User: The target is a rubrerythrin family protein from Chlamydia.

Target sequence: MLRSQITTFVSYAPHWELLLKRIVASASIHSKWINTLSFLENCGAKKISASEHPTQVKKEVLKHAAEEFRHAFYLKKQISRITSEPFLNYSLESMLGGNIAKYYLHLLDLRISKVLRHRYHLNNQTLKTTAYILVTSAIEMRAFELYPIYHQILKDTNSAITIKSIILEEQEHLKEMETELSTLPYAYELLSQACAFESALCEQFINRLETSLLHTEKLLETSQ

Starting minibinder: SLLSQEEIEAFVDVLKEYIDVYVDPDEDLSDEEIEAIIRLLLKEYGYDSENLENIKKEYRRRQ

Predicted complex (target, then binder):
Amino acid sequence: MLRSQITTFVSYAPHWELLLKRIVASASIHSKWINTLSFLENCGAKKISASEHPTQVKKEVLKHAAEEFRHAFYLKKQISRITSEPFLNYSLESMLGGNIAKYYLHLLDLRISKVLRHRYHLNNQTLKTTAYILVTSAIEMRAFELYPIYHQILKDTNSAITIKSIILEEQEHLKEMETELSTLPYAYELLSQACAFESALCEQFINRLETSLLHTEKLLETSQ
Amino acid sequence: SLLSQEEIEAFVDVLKEYIDVYVDPDEDLSDEEIEAIIRLLLKEYGYDSENLENIKKEYRRRQ
């Protein structure tokens, strides 16, 4: 598989294990985490939809976008299983990871688009299509690492939150993106750059999560 | 609601990356064009337009 050949994709699996155990331990923090995942799924779905050709829309692209929107909705709906607090929006206060979570997808898209425009000189439509393939591939590779770890922790803690259906559909999405990648010139080089950008952003996201959790835990100690 | 200085700085970082992609290096942007891009991004991220002046101030400070 193409993704197994990419050395610029940095694994954060041990970091996810430690962070998600701390996140799941608090209903309040866990609710914000689910809302953050819902936000990211919603952003991904909007990116897929925005990349469509104005009149020539592929059925597979429509299916992918619809499934990503459903994941966003499914996650948002599940929050009520662990809290009565309403989560009506995607405000920074209702999410984890602060500005990094807010800007993650757009920064990735901008950094990839910069390479495509300035190094490869792609026209606007080809750039949009190529960036979609690269951005989506990189984030699906991260989701393929993250969601199984989260699922196992949810099982181990007997959480009311379930995500197995999302994992199965994300595995299908990753396969579909491998097909789309095969249509690109320089696919390995471009995906390698995309994964380097994504891994740098992911590192920032993990650092922000760690800082946020440490601060919250400190406040809880002092309020006792 | 008003963004903190940290949030404004993060926004301006994204604004500069956006400009780097879509505006030719030889092209001079007017104050009106920069404002239009800021308003587009404020809307995209769901931020109140009351943040416009603080963002413009930070952007100019970095120039």

Expert: Every structure and outcome here is a computed prediction, with no laboratory measurement behind it.

User: What happens when the first trial changes the binder's glutamate 6 to glutamine and phenylalanine 11 to histidine?

Expert: The predicted effect is strongly negative, so the starting design remains the incumbent, the best so far. Both positions lie in helix 1, where Glu6 only grazes target Asn99 and Phe11 grazes target Tyr103. The variant cannot be docked reliably, and neither substitution can be blamed alone.

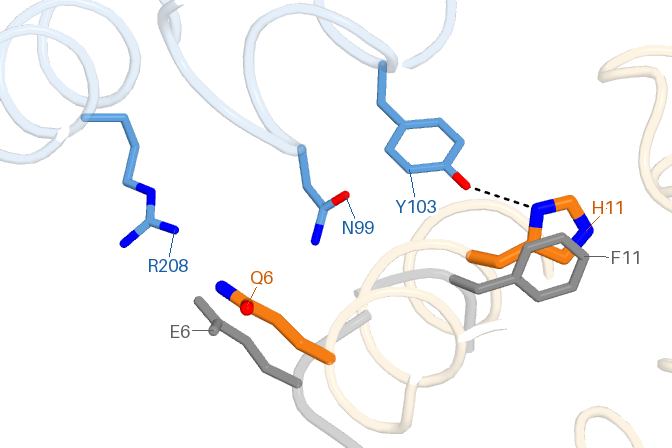
Glutamate 6 to glutamine and phenylalanine 11 to histidine, with old side chains gray, new ones orange, and target Asn99, Tyr103 and Arg208 blue. Throughout, dashed lines are the polar contacts of just the one model drawn; the discussion ignores those that don't recur across predictions.

User: What about glutamate 7 to methionine with valine 14 to methionine?

Expert: This pair badly underperforms in silico. In the incumbent's first helix, Glu7 rests against target Leu92, and Val14 against target Tyr103 and Leu107. No dependable binding arrangement emerges afterward. A long methionine may crowd valine's site, though the trial cannot separate the two substitutions.

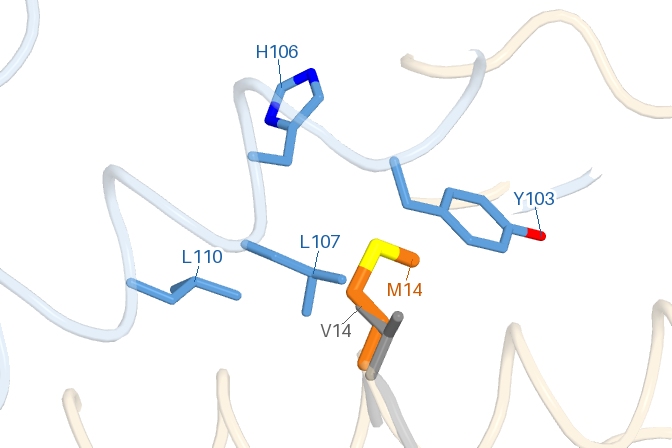
Valine 14 to methionine, beside target Tyr103, His106, Leu107 and Leu110.

User: How do tyrosine 45 to phenylalanine and tyrosine 47 to glutamate fare?

Expert: Together they are predicted to be advantageous, and both enter the incumbent. In helix 2, Phe45 keeps tyrosine's packing against target Tyr103 and His106 but loses hydrogen bonds to His106 and Lys102. In the loop, Glu47 trades packing against target Lys102 and a hydrogen bond to Tyr103 for a salt bridge with that lysine. Binder Glu44 also gains a salt bridge to target Lys47. Better charge pairing may contribute, but the credit belongs to the pair.

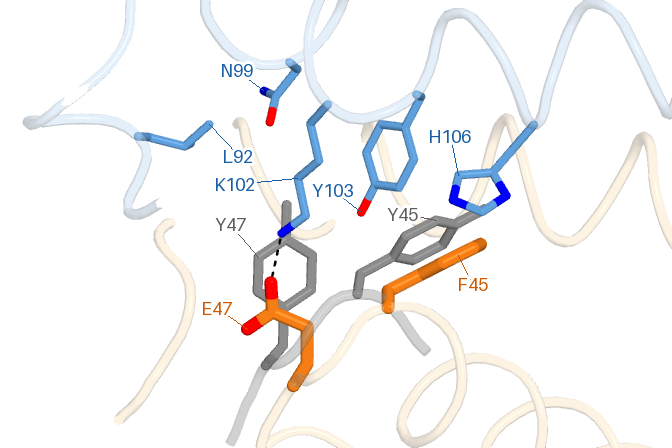
Tyrosine 45 to phenylalanine and tyrosine 47 to glutamate, near target Lys102, Tyr103 and His106.

User: And valine 14 to proline?

Expert: The design is far less likely to bind, by the model. Pro14 still touches target Tyr103 and Leu107, but other contacts shift, and binder Val21 loses target Leu110. Proline lacks the backbone hydrogen that helical bonding needs, so it probably distorts helix 1.

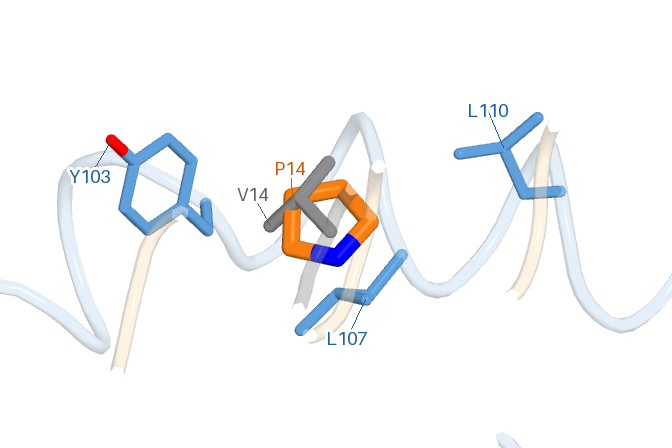
Valine 14 to proline, with target Tyr103, Leu107 and Leu110.

User: What does alanine 10 to leucine do?

Expert: It is predicted to be very damaging. Leu10, in helix 1, keeps alanine's contacts with target Asn99 and Tyr103 and adds Ile100, while binder Glu44 loses its salt bridge. Extra contact need not mean a better fit: the bulk may stop the helix from seating closely.

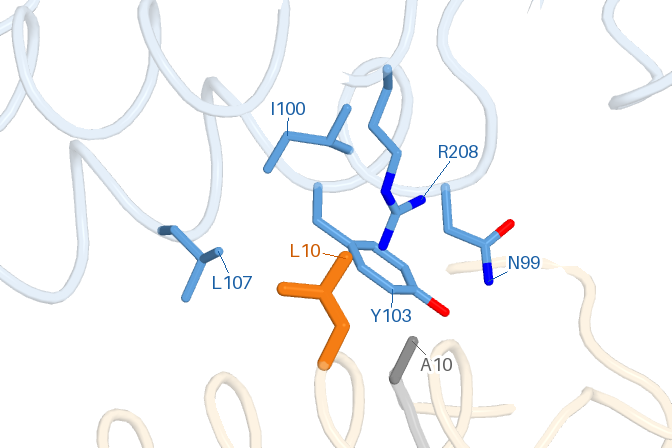
Alanine 10 to leucine, among target Asn99, Ile100 and Tyr103.

User: Suppose a trial changes glutamate 47 to tyrosine and glutamate 50 to aspartate?

Expert: The predicted effect is neutral, and the incumbent stays. Tyr47 replaces the salt bridge to target Lys102 with packing against Lys102 and Tyr103, plus a hydrogen bond to the latter. Position 50, in helix 3, has no lasting target contact either way. This hints that Phe45 matters more than Glu47 in the earlier gain, without isolating it.

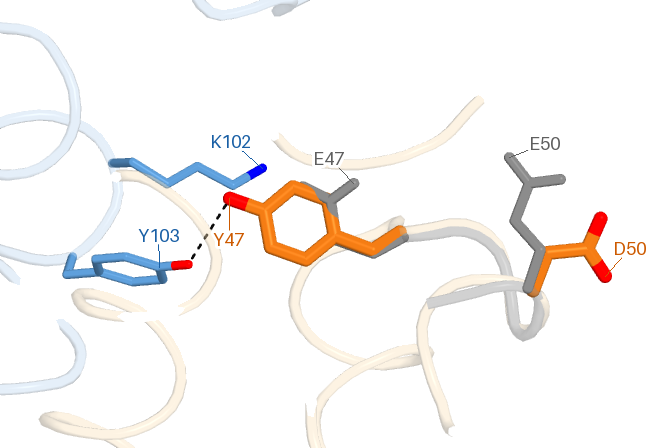
Glutamate 47 to tyrosine and glutamate 50 to aspartate, with target Lys102 and Tyr103.

User: How about glutamate 7 to aspartate?

Expert: It underperforms in silico. The shorter acid leaves target Leu92, contacts Tyr103 and forms a salt bridge with Arg208, while binder Ala10 loses target Asn99. The new charge pair may draw helix 1 into a less suitable position.

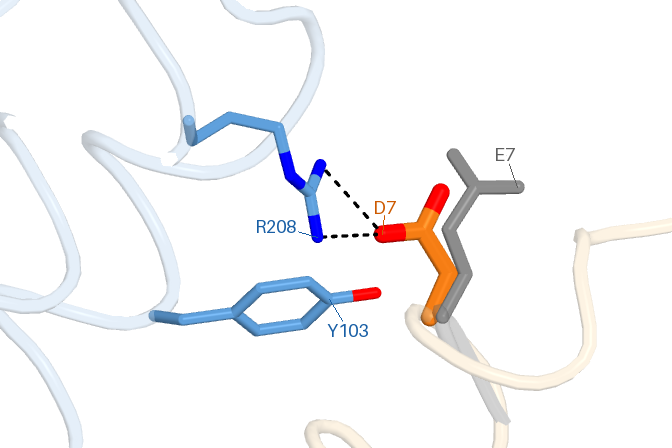
Glutamate 7 to aspartate, with the old binder overlaid on the new pose near target Tyr103 and Arg208.

User: What follows from phenylalanine 11 to tyrosine?

Expert: This substitution is predicted to be highly harmful. Phe11 only brushes target Tyr103, yet adding a hydroxyl leaves the binder without a convincing placement. That faint contact does not explain the result; perhaps the nonpolar ring supports the binder's own core.

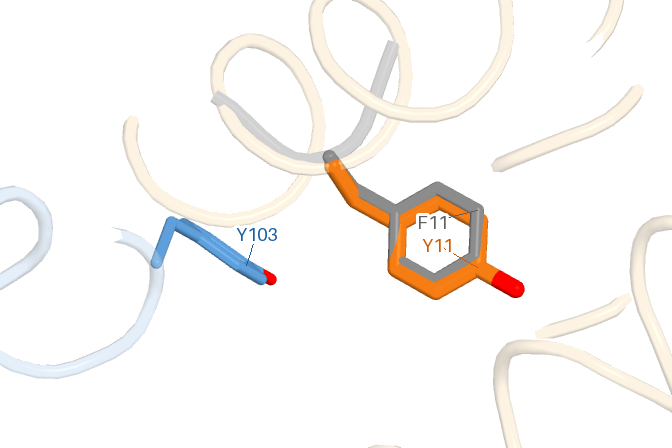
Phenylalanine 11 to tyrosine, beside target Tyr103.

User: And glutamate 44 to glutamine?

Expert: It is predicted to be tolerated, with no gain to displace the incumbent. Glu44, in helix 2, forms a salt bridge with target Lys47 and leans on His106, whereas neutral Gln44 hardly reaches either. Those contacts therefore seem dispensable.

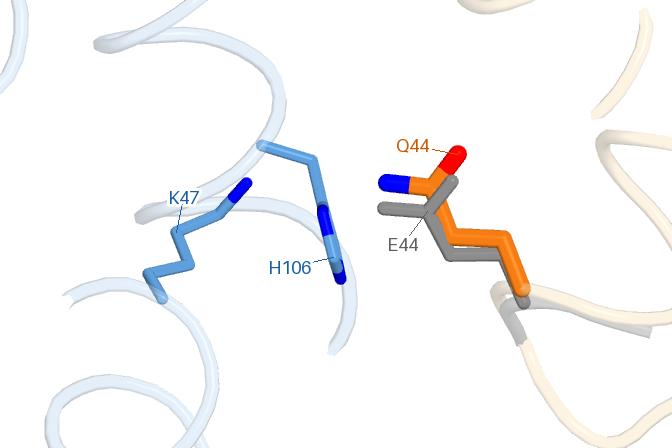
Glutamate 44 to glutamine, near target Lys47 and His106.

User: What is the effect of glutamate 7 to serine?

Expert: The predicted effect is positive, and Ser7 is carried forward. It exchanges packing against target Leu92 for a hydrogen bond to Asn99. Binder Phe45 gains a backbone hydrogen bond with target Lys102, while binder Glu44 loses its salt bridge. A small, uncharged polar group seems to suit this spot better than either acid.

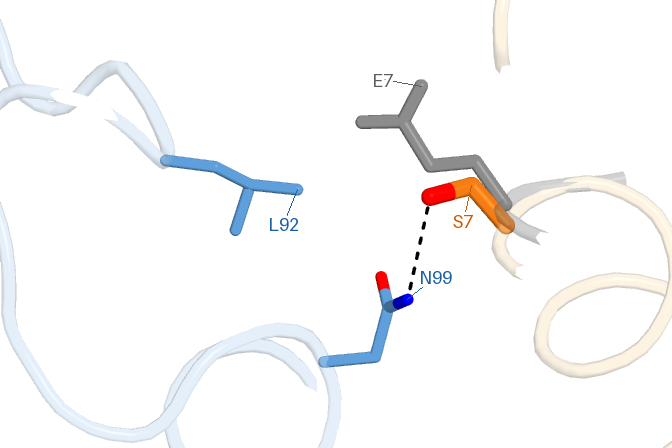
Glutamate 7 to serine, with target Leu92 and Asn99.

User: How does glutamate 6 to phenylalanine do alongside valine 21 to isoleucine?

Expert: By the model, binding becomes much less likely. In the incumbent's first helix, Glu6 now pairs with target Arg208, and Val21 nestles among target Leu110, Ser113 and Lys114. The variant yields no trustworthy complex. Losing the charge, crowding valine's site, or both could be responsible.

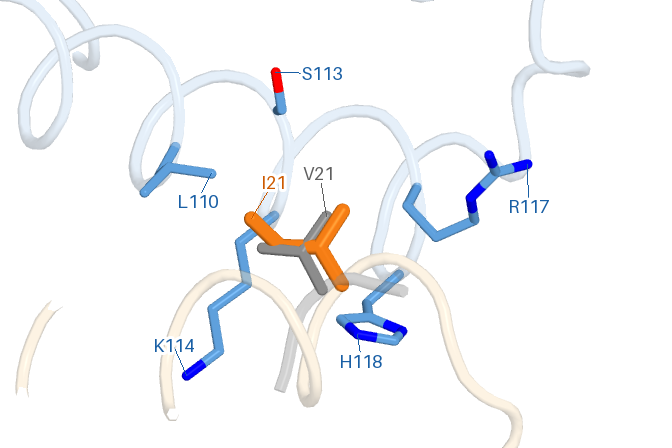
Valine 21 to isoleucine, among target Leu110, Ser113, Lys114, Arg117 and His118.

User: What about leucine 15 to methionine?

Expert: It outperforms the incumbent in silico and takes its place. Neither side chain at this helix 1 position keeps contact with the target, and binder Glu17 merely stops packing against target Arg111. The contacts do not explain the gain, though flexible methionine might improve the binder's internal packing.

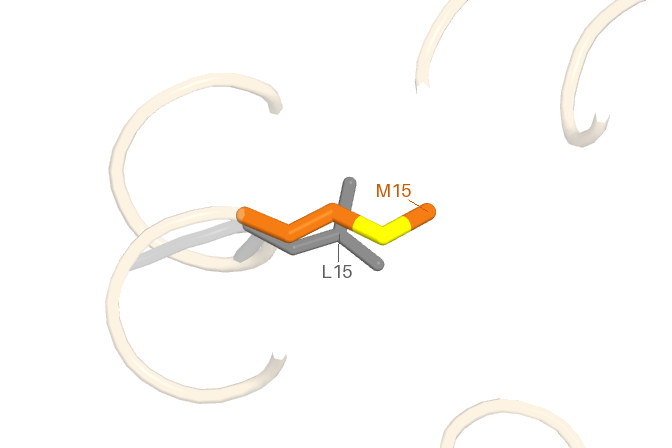
Leucine 15 to methionine, with no target residue close enough to draw.

User: And valine 21 to glutamate with glutamate 47 to tyrosine?

Expert: The combination is predicted to be severely damaging. Glu21 keeps valine's packing partners and gains a salt bridge to target Arg117, but loses backbone hydrogen bonds with Arg117 and His118. Tyr47 again swaps a salt bridge for contacts with target Lys102 and Tyr103. Because Tyr47 appears harmless in an earlier pairing, suspicion falls on placing a charge beside nonpolar target Leu110, although this trial does not isolate it.

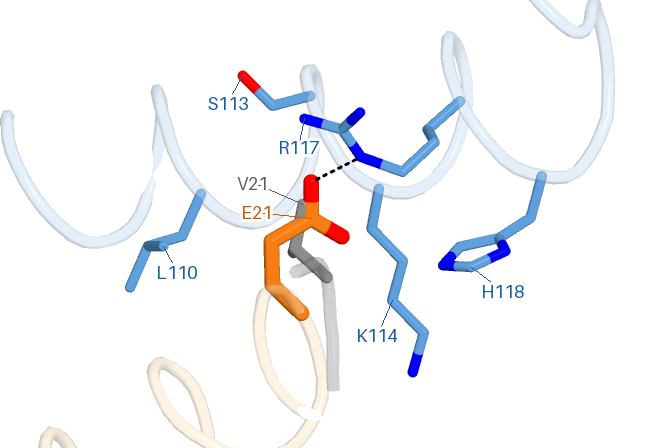
Valine 21 to glutamate, among target Leu110, Ser113, Lys114, Arg117 and His118.

User: How does valine 14 to asparagine compare?

Expert: It underperforms by a wide margin in silico. Asn14 still meets target Tyr103 and Leu107, while binder Phe45 and Glu47 each lose an interaction with target Lys102. A polar amide is probably a poor match for this hydrophobic patch, where it would give up contact with water for little return.

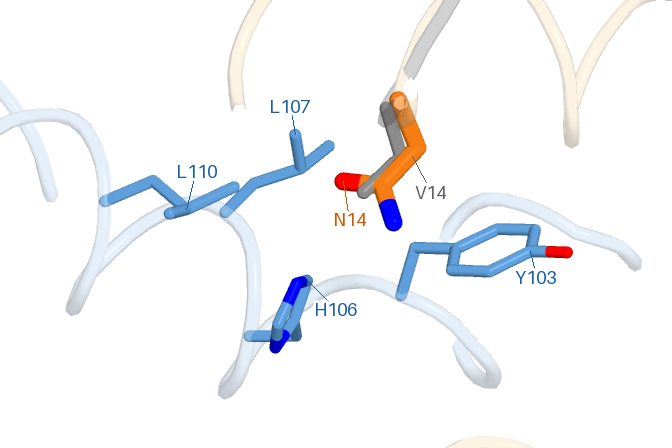
Valine 14 to asparagine, beside target Tyr103, His106, Leu107 and Leu110.

User: What happens with alanine 10 to glutamine?

Expert: The predicted effect is negative. Gln10 touches target Asn99 and Tyr103 as alanine does, and binder Asp20 gains a salt bridge to target Lys114, so the contacts show no obvious cause. Taken with the leucine result, it suggests there is little room here.

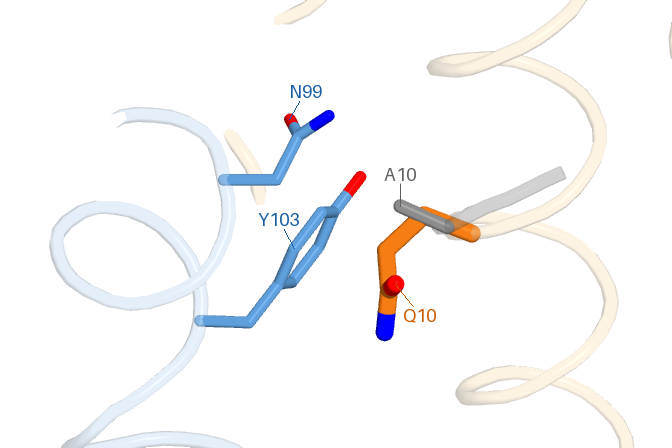
Alanine 10 to glutamine, with target Asn99 and Tyr103.

User: Which design is best overall?

Expert: The incumbent carrying glutamate 7 to serine, leucine 15 to methionine, tyrosine 45 to phenylalanine and tyrosine 47 to glutamate. It far outperforms the start in silico, and its interface is confidently predicted.

Final sequence: SLLSQESIEAFVDVMKEYIDVYVDPDEDLSDEEIEAIIRLLLKEFGEDSENLENIKKEYRRRQ

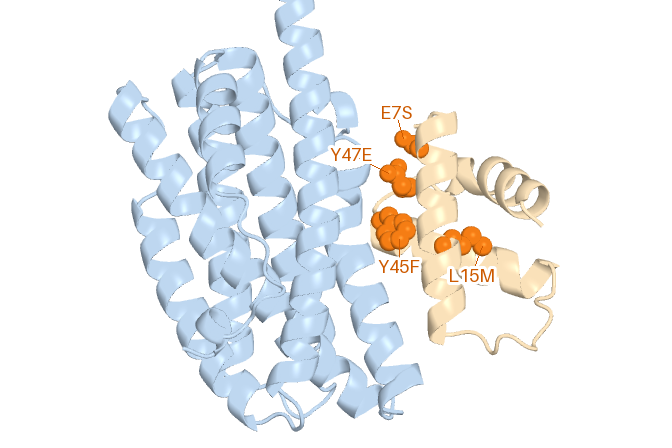
The whole final complex, with the target pale blue, the binder pale orange, and side chains that differ from the start as orange spheres.

User: What does this target want from a binder?

Expert: The predictions favor a helix that lays compact nonpolar side chains along the target's helical face: Ala10 against target Asn99 and Tyr103, Val14 against target Tyr103 and Leu107, and Val21 against target Leu110, Ser113 and Lys114. Binder Tyr18 also covers target Leu110, and binder Glu17 pairs with target Arg111, though no trial varies either.

Around these contacts, they favor a small polar Ser7 facing target Asn99 and an aromatic Phe45 against target Tyr103 and His106. Binder position 44 accepts glutamate or glutamine, and position 47 appears to accept glutamate or tyrosine. Binder Phe11 and Met15 are preferred despite little or no target contact.

The predictions disfavor larger residues at binder position 10, proline or asparagine at 14, aspartate at 7 and tyrosine at 11. Extra bulk or charge at 21 also looks worth avoiding, though that evidence comes only from paired substitutions.